Interviewer: The target is a DUF488 family protein from Cryosericum, possibly one domain of it: MPKPIQAKRVYEEYSPDDGTRVLVERLWPRGFTRERLHADSWLREIAPTAELRTWYAHDVAKWPEFVTRYTAQFDTQPDLVESLLQIARHGPLTLLYAAKDTEHNSALVLLNYLKGQLKAR

The starting nanobody, numbered sequentially along its chain, is: EVQLVESGGGLVQPGGSLRLSCAASGFTISDYYMAWFRQAPGKEREFVAESDPKGDPLYGASVVGRFTMSRDDSKNTVYLQMNSLRAEDTAVYYCAAKDSGPPGNNYDYWGQGTLVTVSS

Here is the predicted structure of the unmutated complex.
């Protein structure tokens, strides 16, 4: 059975099992046409703010603090979070991201947050 | 001079519908990417939709399935049909245009906006 939500790099192959595909990057991935990206929609405002992105600068040593700061951002964006939760309640959801680090990136923080919200009654 | 003029905003009850128009002058929309953005007080401007020159739309996840963007090249106008409106859709809606660049970025022209209020 497909998982309720996942994160997937834009460079990974499209699968029909991805369900609804939502781009969660602030900027459209370089070199991607709409057809190649195959996103059903775009929630650019859920991505880290420019300030947070600049501070983190992909520095893995900052990861624990990044998780804290980015999670705090979601608390100010309940309508955006609810948009993703509604999709996830109706079928599989795939968060699309471009970062090379598949273990330490913003889409994983969002993914884990959404999983926590879906477990809450 | 280039102008984008939005119209069709107003007060509507939750669950209602509105249709916004953006009339362009000073350029021909057929060669342009046209977009809608919205901004509620105290919030960041939010991406709503973008139509490429061929009329293929891309939607923000908060509106997909409820909003439909279309264009009429003969009237040099784009539309945003907004259905199943919610209080969270309350915002000033802006039309934007560019001739190139990645989705959601690099708009050369912006309208003044039209206010949509969704309130019971």
């Amino acid at each position: 059975m497909p998982k309720p939500i996942q994160a997937k790099r834009v460079y990974e192959e499209y699968s029909p099992d991805d369900g609804t595909r939502v781009l969660v990057e602030r900027l459209w991935p370089r070199g991607f046409t709409r057809e190649r990206l195959h996103a059903d929609s775009w929630l650019r405002e859920i991505a880290p703010t420019a300030e947070l992105r600049t501070w983190y600068a992909h520095d893995v040593a900052k990861w624990p603090e990044f998780v804290t700061r980015y999670t705090a951002q979601f608390d100010t964006q309940p309508d955006l979070v609810e948009s993703l939760l509604q999709i996830a309640r109706h079928g599989p959801l795939t968060l699309l991201y471009a970062a090379k680090d598949t273990e330490h990136n913003s889409a994983l923080v969002l993914l884990n947050y959404l999983k926590g919200q879906l477990k809450a009654r | 001079e280039v102008q984008l003029v939005e119209s069709g905003g107003g007060l509507v009850q939750p669950g209602g519908s509105l249709r916004l128009s953006c009339a362009a002058s000073g350029f021909t929309i057929s060669d342009y990417y046209m977009a809608w953005f919205r901004q509620a007080p105290g919030k960041e401007r939010e991406f709503v939709a973008e139509s490429d020159p061929k009329g293929d739309p891309l939607y923000g996840a908060s509106v997909v399935g409820r909003f439909t963007m279309s264009r009429d090249d003969s009237k040099n106008t784009v539309y945003l049909q907004m259905n199943s409106l919610r209080a969270e859709d309350t915002a000033v809606y802006y039309c934007a245009a560019k001739d190139s660049g990645p989705p959601g970025n690099n708009y050369d022209y912006w309208g003044q906006g039209t206010l949509v209020t969704v309130s019971s």

Designer: All the structures and binding effects here are computed predictions, not measurements.

Interviewer: In the binder, Ser51 and Asp52 of CDR2 graze the target's Arg34, and Pro102 of CDR3 grazes its Trp28. Does S51N+D52G+P102I reduce affinity?

Designer: Yes, it is predicted to. Ile102 settles against Trp28 and binder Leu58 reaches target Ser41, while Asn51 and Gly52 remain marginal. Binder Gly104 loses its backbone hydrogen bond to target Arg44, which may outweigh the added packing.

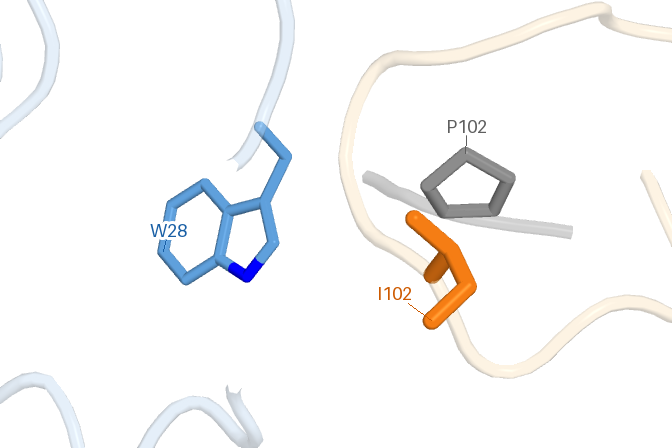
P102I beside the target's Trp28, with the old side chain gray, the new one orange and target residues blue. Each close-up shows one of several predicted models, with close polar atoms joined by dashes; the text counts only contacts that most of the models share.

Interviewer: If you tried D52F alone, at that light contact with target Arg34, what would you anticipate?

Designer: A predicted decline, so the starting design remains the running best. The mutant has no reliable placement on the target. Perhaps a negative charge suits the arginine's neighborhood better than a bulky ring.

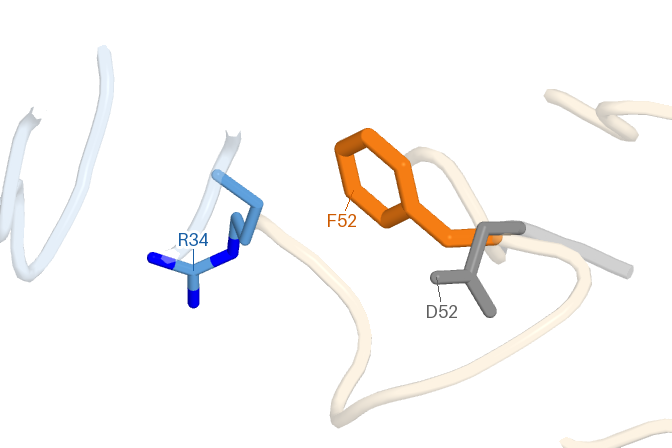
D52F with the target's Arg34.

Interviewer: Pro103 in CDR3 rests against target Trp28. Does P103I render the binder less effective?

Designer: No, more effective in the prediction, and this becomes the running best. Ile103 has the same partner, so the contacts alone don't explain the gain. Its branched hydrophobic side chain may fit the tryptophan more snugly.

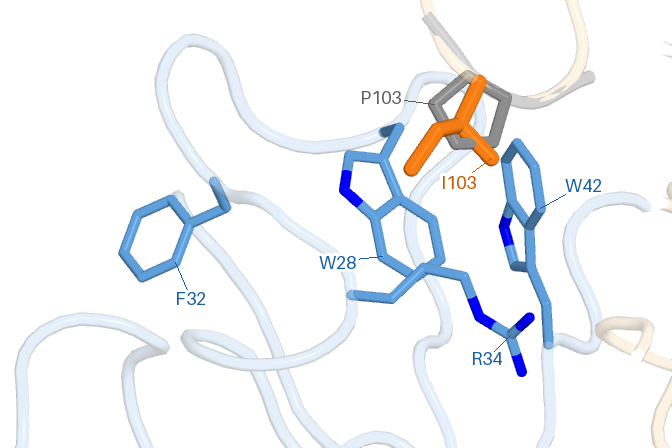
P103I among the target's Trp28, Phe32, Arg34 and Trp42.

Interviewer: Binder Asp56 has a backbone hydrogen bond with target Arg34, Pro102 has no lasting partner, and Asn105 brushes target Leu27. Does D56S+P102R+N105E reduce affinity?

Designer: Yes, the predicted loss is large, and no dependable binding arrangement emerges. Arg102 might be unwelcome near a surface that already carries arginines, but the substitutions can't be judged separately.

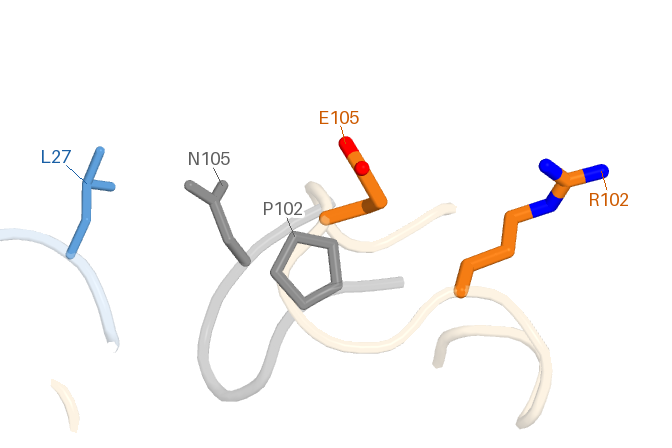
N105E and P102R near the target's Leu27, with the mutant laid onto the earlier design's pose.

Interviewer: What would you anticipate from D56E+L58F+G104V? Binder Asp56 and Gly104 make backbone hydrogen bonds with target Arg34 and Arg44, respectively, and Leu58 lies against target Trp28 and Trp42.

Designer: A steep predicted decline, with the binder's position left uncertain. Phenylalanine could crowd the tryptophans, or valine could forbid a backbone shape that glycine allows.

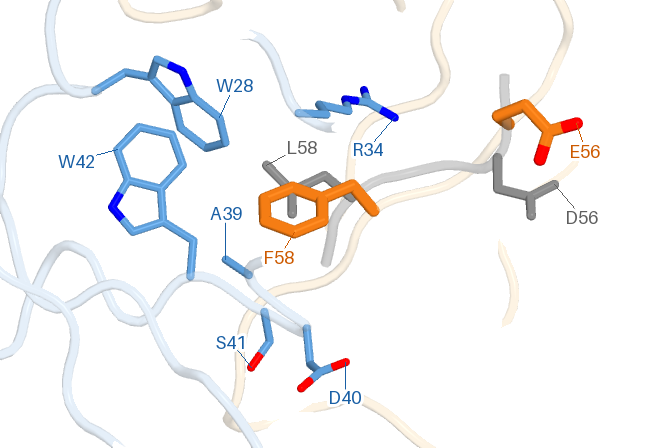
L58F and D56E with the target's Trp28, Arg34 and Trp42.

Interviewer: Binder Pro57 skims target Arg34, Ile103 leans on target Trp28, and Gly104 bonds to target Arg44. Does P57H+I103H+G104S render the binder less effective?

Designer: Yes, far less effective, by prediction. The histidines keep their predecessors' partners, but Ser104 has no stable contact. Binder Leu58 and Asn105 gain packing with target Ser41 and Leu27, while binder Asp56 comes near the similarly charged target Glu35. That repulsion and the lost Arg44 bond may both contribute.

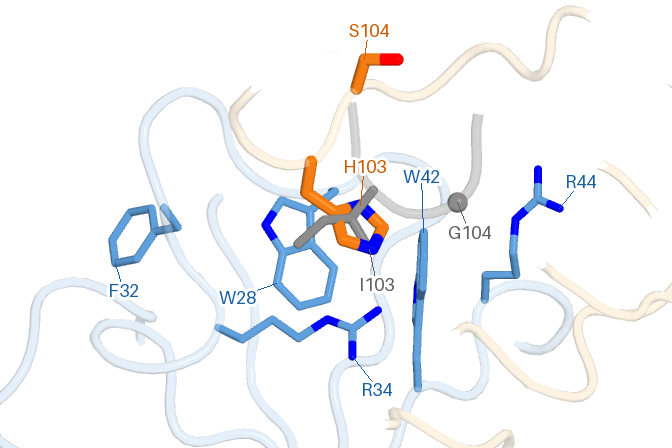
I103H and G104S with the target's Trp28, Trp42 and Arg44.

Interviewer: Does L58I, at the binder leucine touching target Trp28 and Trp42, reduce affinity?

Designer: Yes, the modelled affinity falls. Ile58 keeps Trp28 but exchanges Trp42 for target Ser41, and binder Ile103 picks up target Arg34. Since isoleucine is just as hydrophobic but branches nearer the backbone, shape probably matters here.

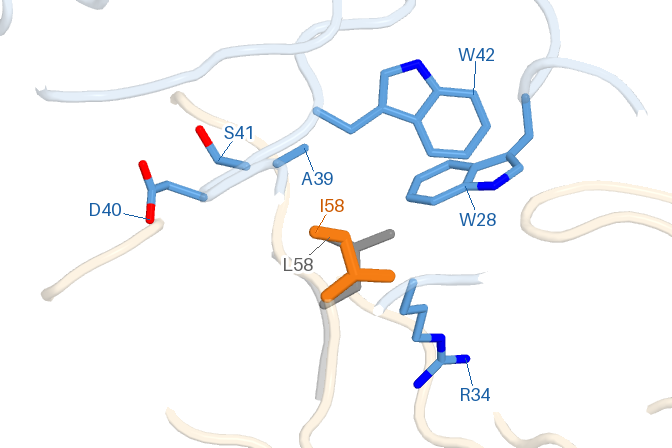
L58I with the target's Trp28, Ser41 and Trp42.

Interviewer: What would you anticipate from D56S+L58M+N106D? Binder Asp56 bonds to target Arg34, Leu58 meets both tryptophans, and Asn106 in CDR3 has no regular contact.

Designer: A predicted decline. Ser56 preserves the backbone bond and Asp106 finds no partner. Met58 trades target Trp42 for Ser41, and binder Ile103 again reaches Arg34. The resemblance to L58I suggests that methionine also fits less well, though it isn't tested alone.

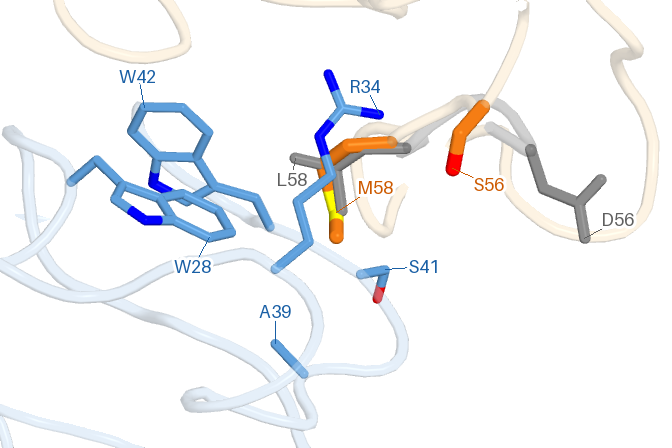
L58M and D56S with the target's Trp28, Arg34, Ser41 and Trp42.

Interviewer: Binder Ile103 sits against target Trp28. Does I103L render the binder less effective?

Designer: Yes, it is expected to. Leu103 leaves Trp28 and only brushes target Arg30. Binder Asn105 now contacts target Leu27 and hydrogen-bonds to the Trp28 backbone, and binder Leu58 gains target Ser41 as Val64 loses it. Binder Gly104 also loses its bond to target Arg44. Moving one branch seems enough to reseat CDR3 unfavorably.

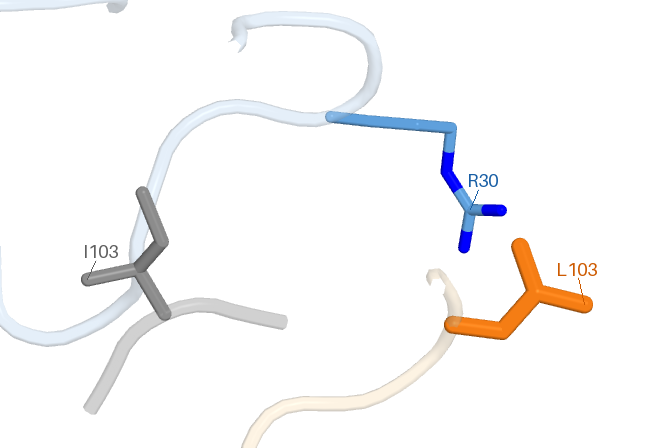
I103L near the target's Arg30, with the old binder laid onto the new pose.

Interviewer: Binder Asp56 bonds to target Arg34, Tyr59 pairs backbone to backbone with target Trp42, and Ile103 touches target Trp28. Does D56I+Y59S+I103F reduce affinity?

Designer: No, it raises the predicted affinity, giving a new running best, and the binder shifts on the target. Ile56 keeps the backbone bond and adds packing against target Arg34 and Glu35. Ser59 makes backbone bonds with target Asp40 and Ser41. Phe103 lies on Trp42, with a backbone bond to target Arg44.

Binder Asp52 also closes on Arg34, and Leu58 on target Ala39 and Ser41. The framework's Lys43 and Glu44 give up salt bridges to target Asp79 and Arg26, respectively. Plausibly, aromatic packing and the removal of an acid near Glu35 more than compensate, but the credit belongs to the combination.

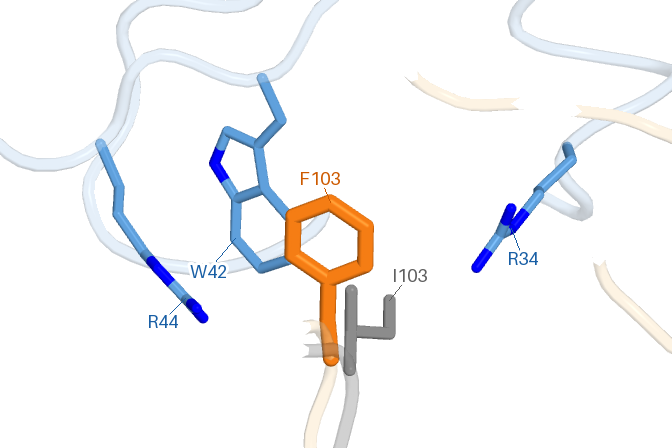
I103F with the target's Arg34, Trp42 and Arg44, with the old binder laid onto the new pose.

Interviewer: Binder Leu58 now nestles among target Trp28, Arg34, Ala39 and Ser41, and Ser59 bonds to Asp40 and Ser41. What would you anticipate from L58F+S59I?

Designer: A large predicted decline, with no trustworthy model of the complex. Leucine's niche may be too tight for a ring, and Ile59 might disturb the backbone pairing next door.

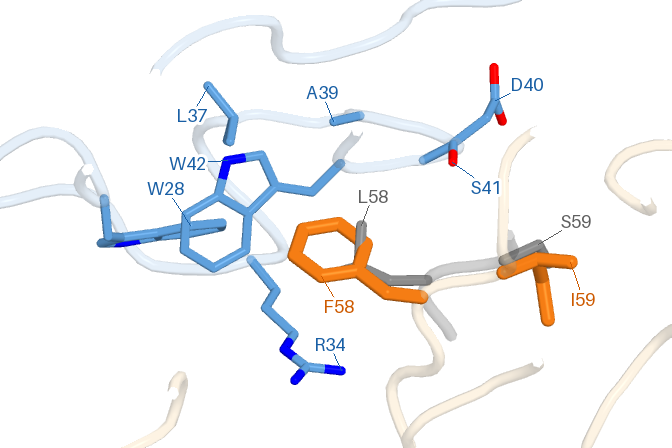
L58F and S59I with the target's Trp28, Arg34, Ala39, Asp40 and Ser41.

Interviewer: Binder Ser51 grazes target Arg34, Ile56 holds Arg34 and Glu35, and Leu58 occupies that niche. Does S51R+I56L+L58F render the binder less effective?

Designer: Yes, much less effective in the prediction, and its placement is again unresolved. Arg51 could repel the target's Arg34. Phe58 keeps appearing in mutants that fare badly, which makes it suspect, although it always has company.

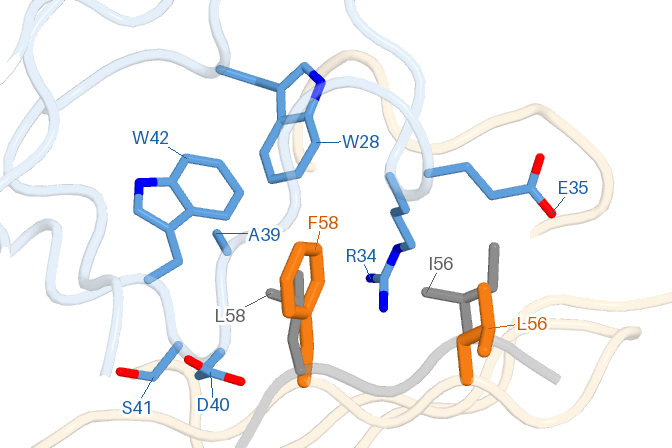
L58F and I56L with the target's Trp28, Arg34, Glu35 and Ser41.

Interviewer: Tyr33 in CDR1 lightly touches target Arg34. Binder Phe103 engages target Trp42 and Arg44, and Gly104 skims Arg44. Does Y33Q+F103G+G104Y reduce affinity?

Designer: Yes, the computed drop is severe, and no clear pose remains. Glycine removes the ring that met Trp42, and a tyrosine one position along probably cannot stand in for it. Gln33's share is unknown.

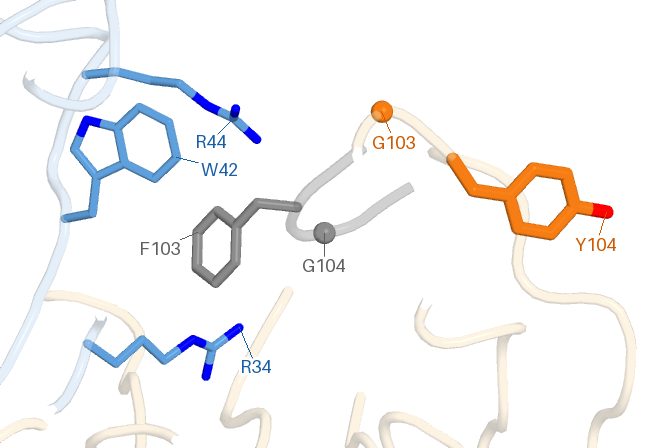
F103G and G104Y with the target's Arg34, Trp42 and Arg44, with the mutant laid onto the earlier design's pose.

Interviewer: What would you anticipate from F103P alone, at the binder residue that covers target Trp42 and bonds to Arg44?

Designer: A sharp predicted decline. Pro103 touches target Trp28 and Trp42, and binder Leu58 regains Trp42, but position 103 loses its Arg44 bond. This isolates phenylalanine's advantage over proline, probably a broader packing surface and a backbone freer to meet the arginine.

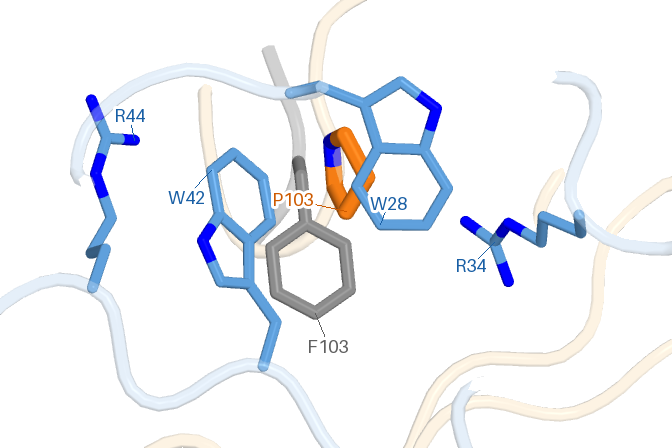
F103P with the target's Trp28, Trp42 and Arg44.

Interviewer: Binder Ser59 has backbone bonds with target Asp40 and Ser41, while Asn105 has no persistent contact. Does S59Y+N105E render the binder less effective?

Designer: No, it is predicted to be more effective and becomes the running best. Tyr59 keeps the same bonds, and Glu105 forms a salt bridge with target Arg44, though binder Ala61 loses a backbone bond to Ser41. The charge pairing is the likeliest reason, but tyrosine could contribute. N105E also appeared in a poor mutant earlier, so its companions or the pose may matter.

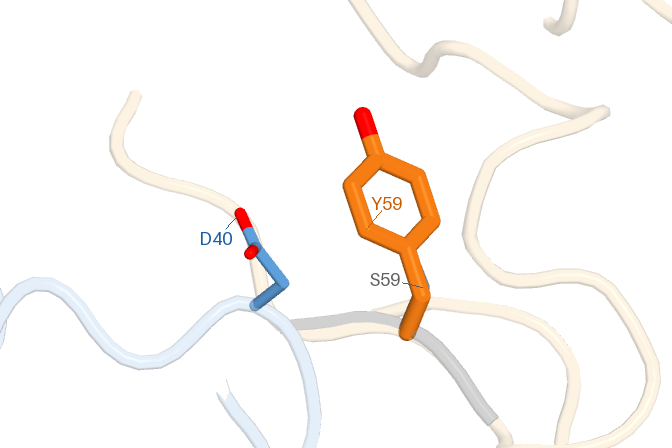
S59Y with the target's Asp40.

Interviewer: Which design is best overall?

Designer: That last mutant, which amounts to D56I+P103F+N105E on the starting design. It is predicted to bind far better than the start, with a confidently modelled interface. Its sequence is: EVQLVESGGGLVQPGGSLRLSCAASGFTISDYYMAWFRQAPGKEREFVAESDPKGIPLYGASVVGRFTMSRDDSKNTVYLQMNSLRAEDTAVYYCAAKDSGPFGENYDYWGQGTLVTVSS

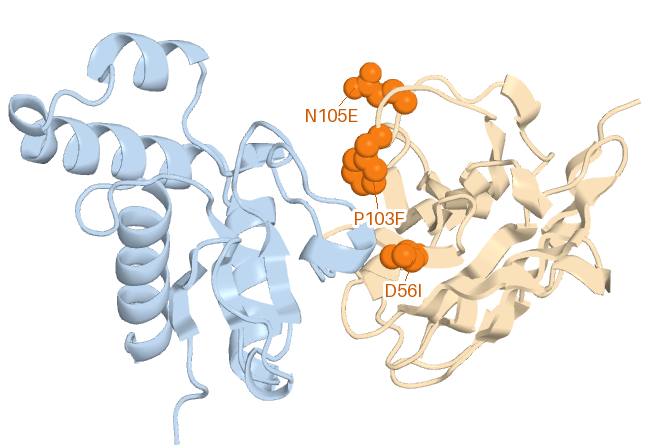
The final complex, with the target pale blue, the binder pale orange and the side chains that differ from the start as orange spheres.

Interviewer: What does this target want from a binder?

Designer: The predictions favor a CDR2 that surrounds the target's Arg34, with acidic Glu50 forming a salt bridge, Asp52 alongside, and hydrophobic Ile56 also covering target Glu35. Binder position 58 prefers leucine, against target Trp28, Arg34, Ala39 and Ser41. Position 59 bonds through its backbone to target Asp40 and Ser41, with either serine or tyrosine. In the framework, small hydrophobic Ala61 meets target Leu43, and Val64 meets target Thr20, Asp40, Ser41 and Ile87.

In CDR3, they favor an aromatic ring at 103 against target Trp42 and an acid at 105 facing target Arg44. They argue against phenylalanine at 52, isoleucine at 58, and proline or leucine at 103. Less certainly, since these came only in combinations, they discourage phenylalanine or methionine at 58, replacing Gly104, and adding arginines near the target's own.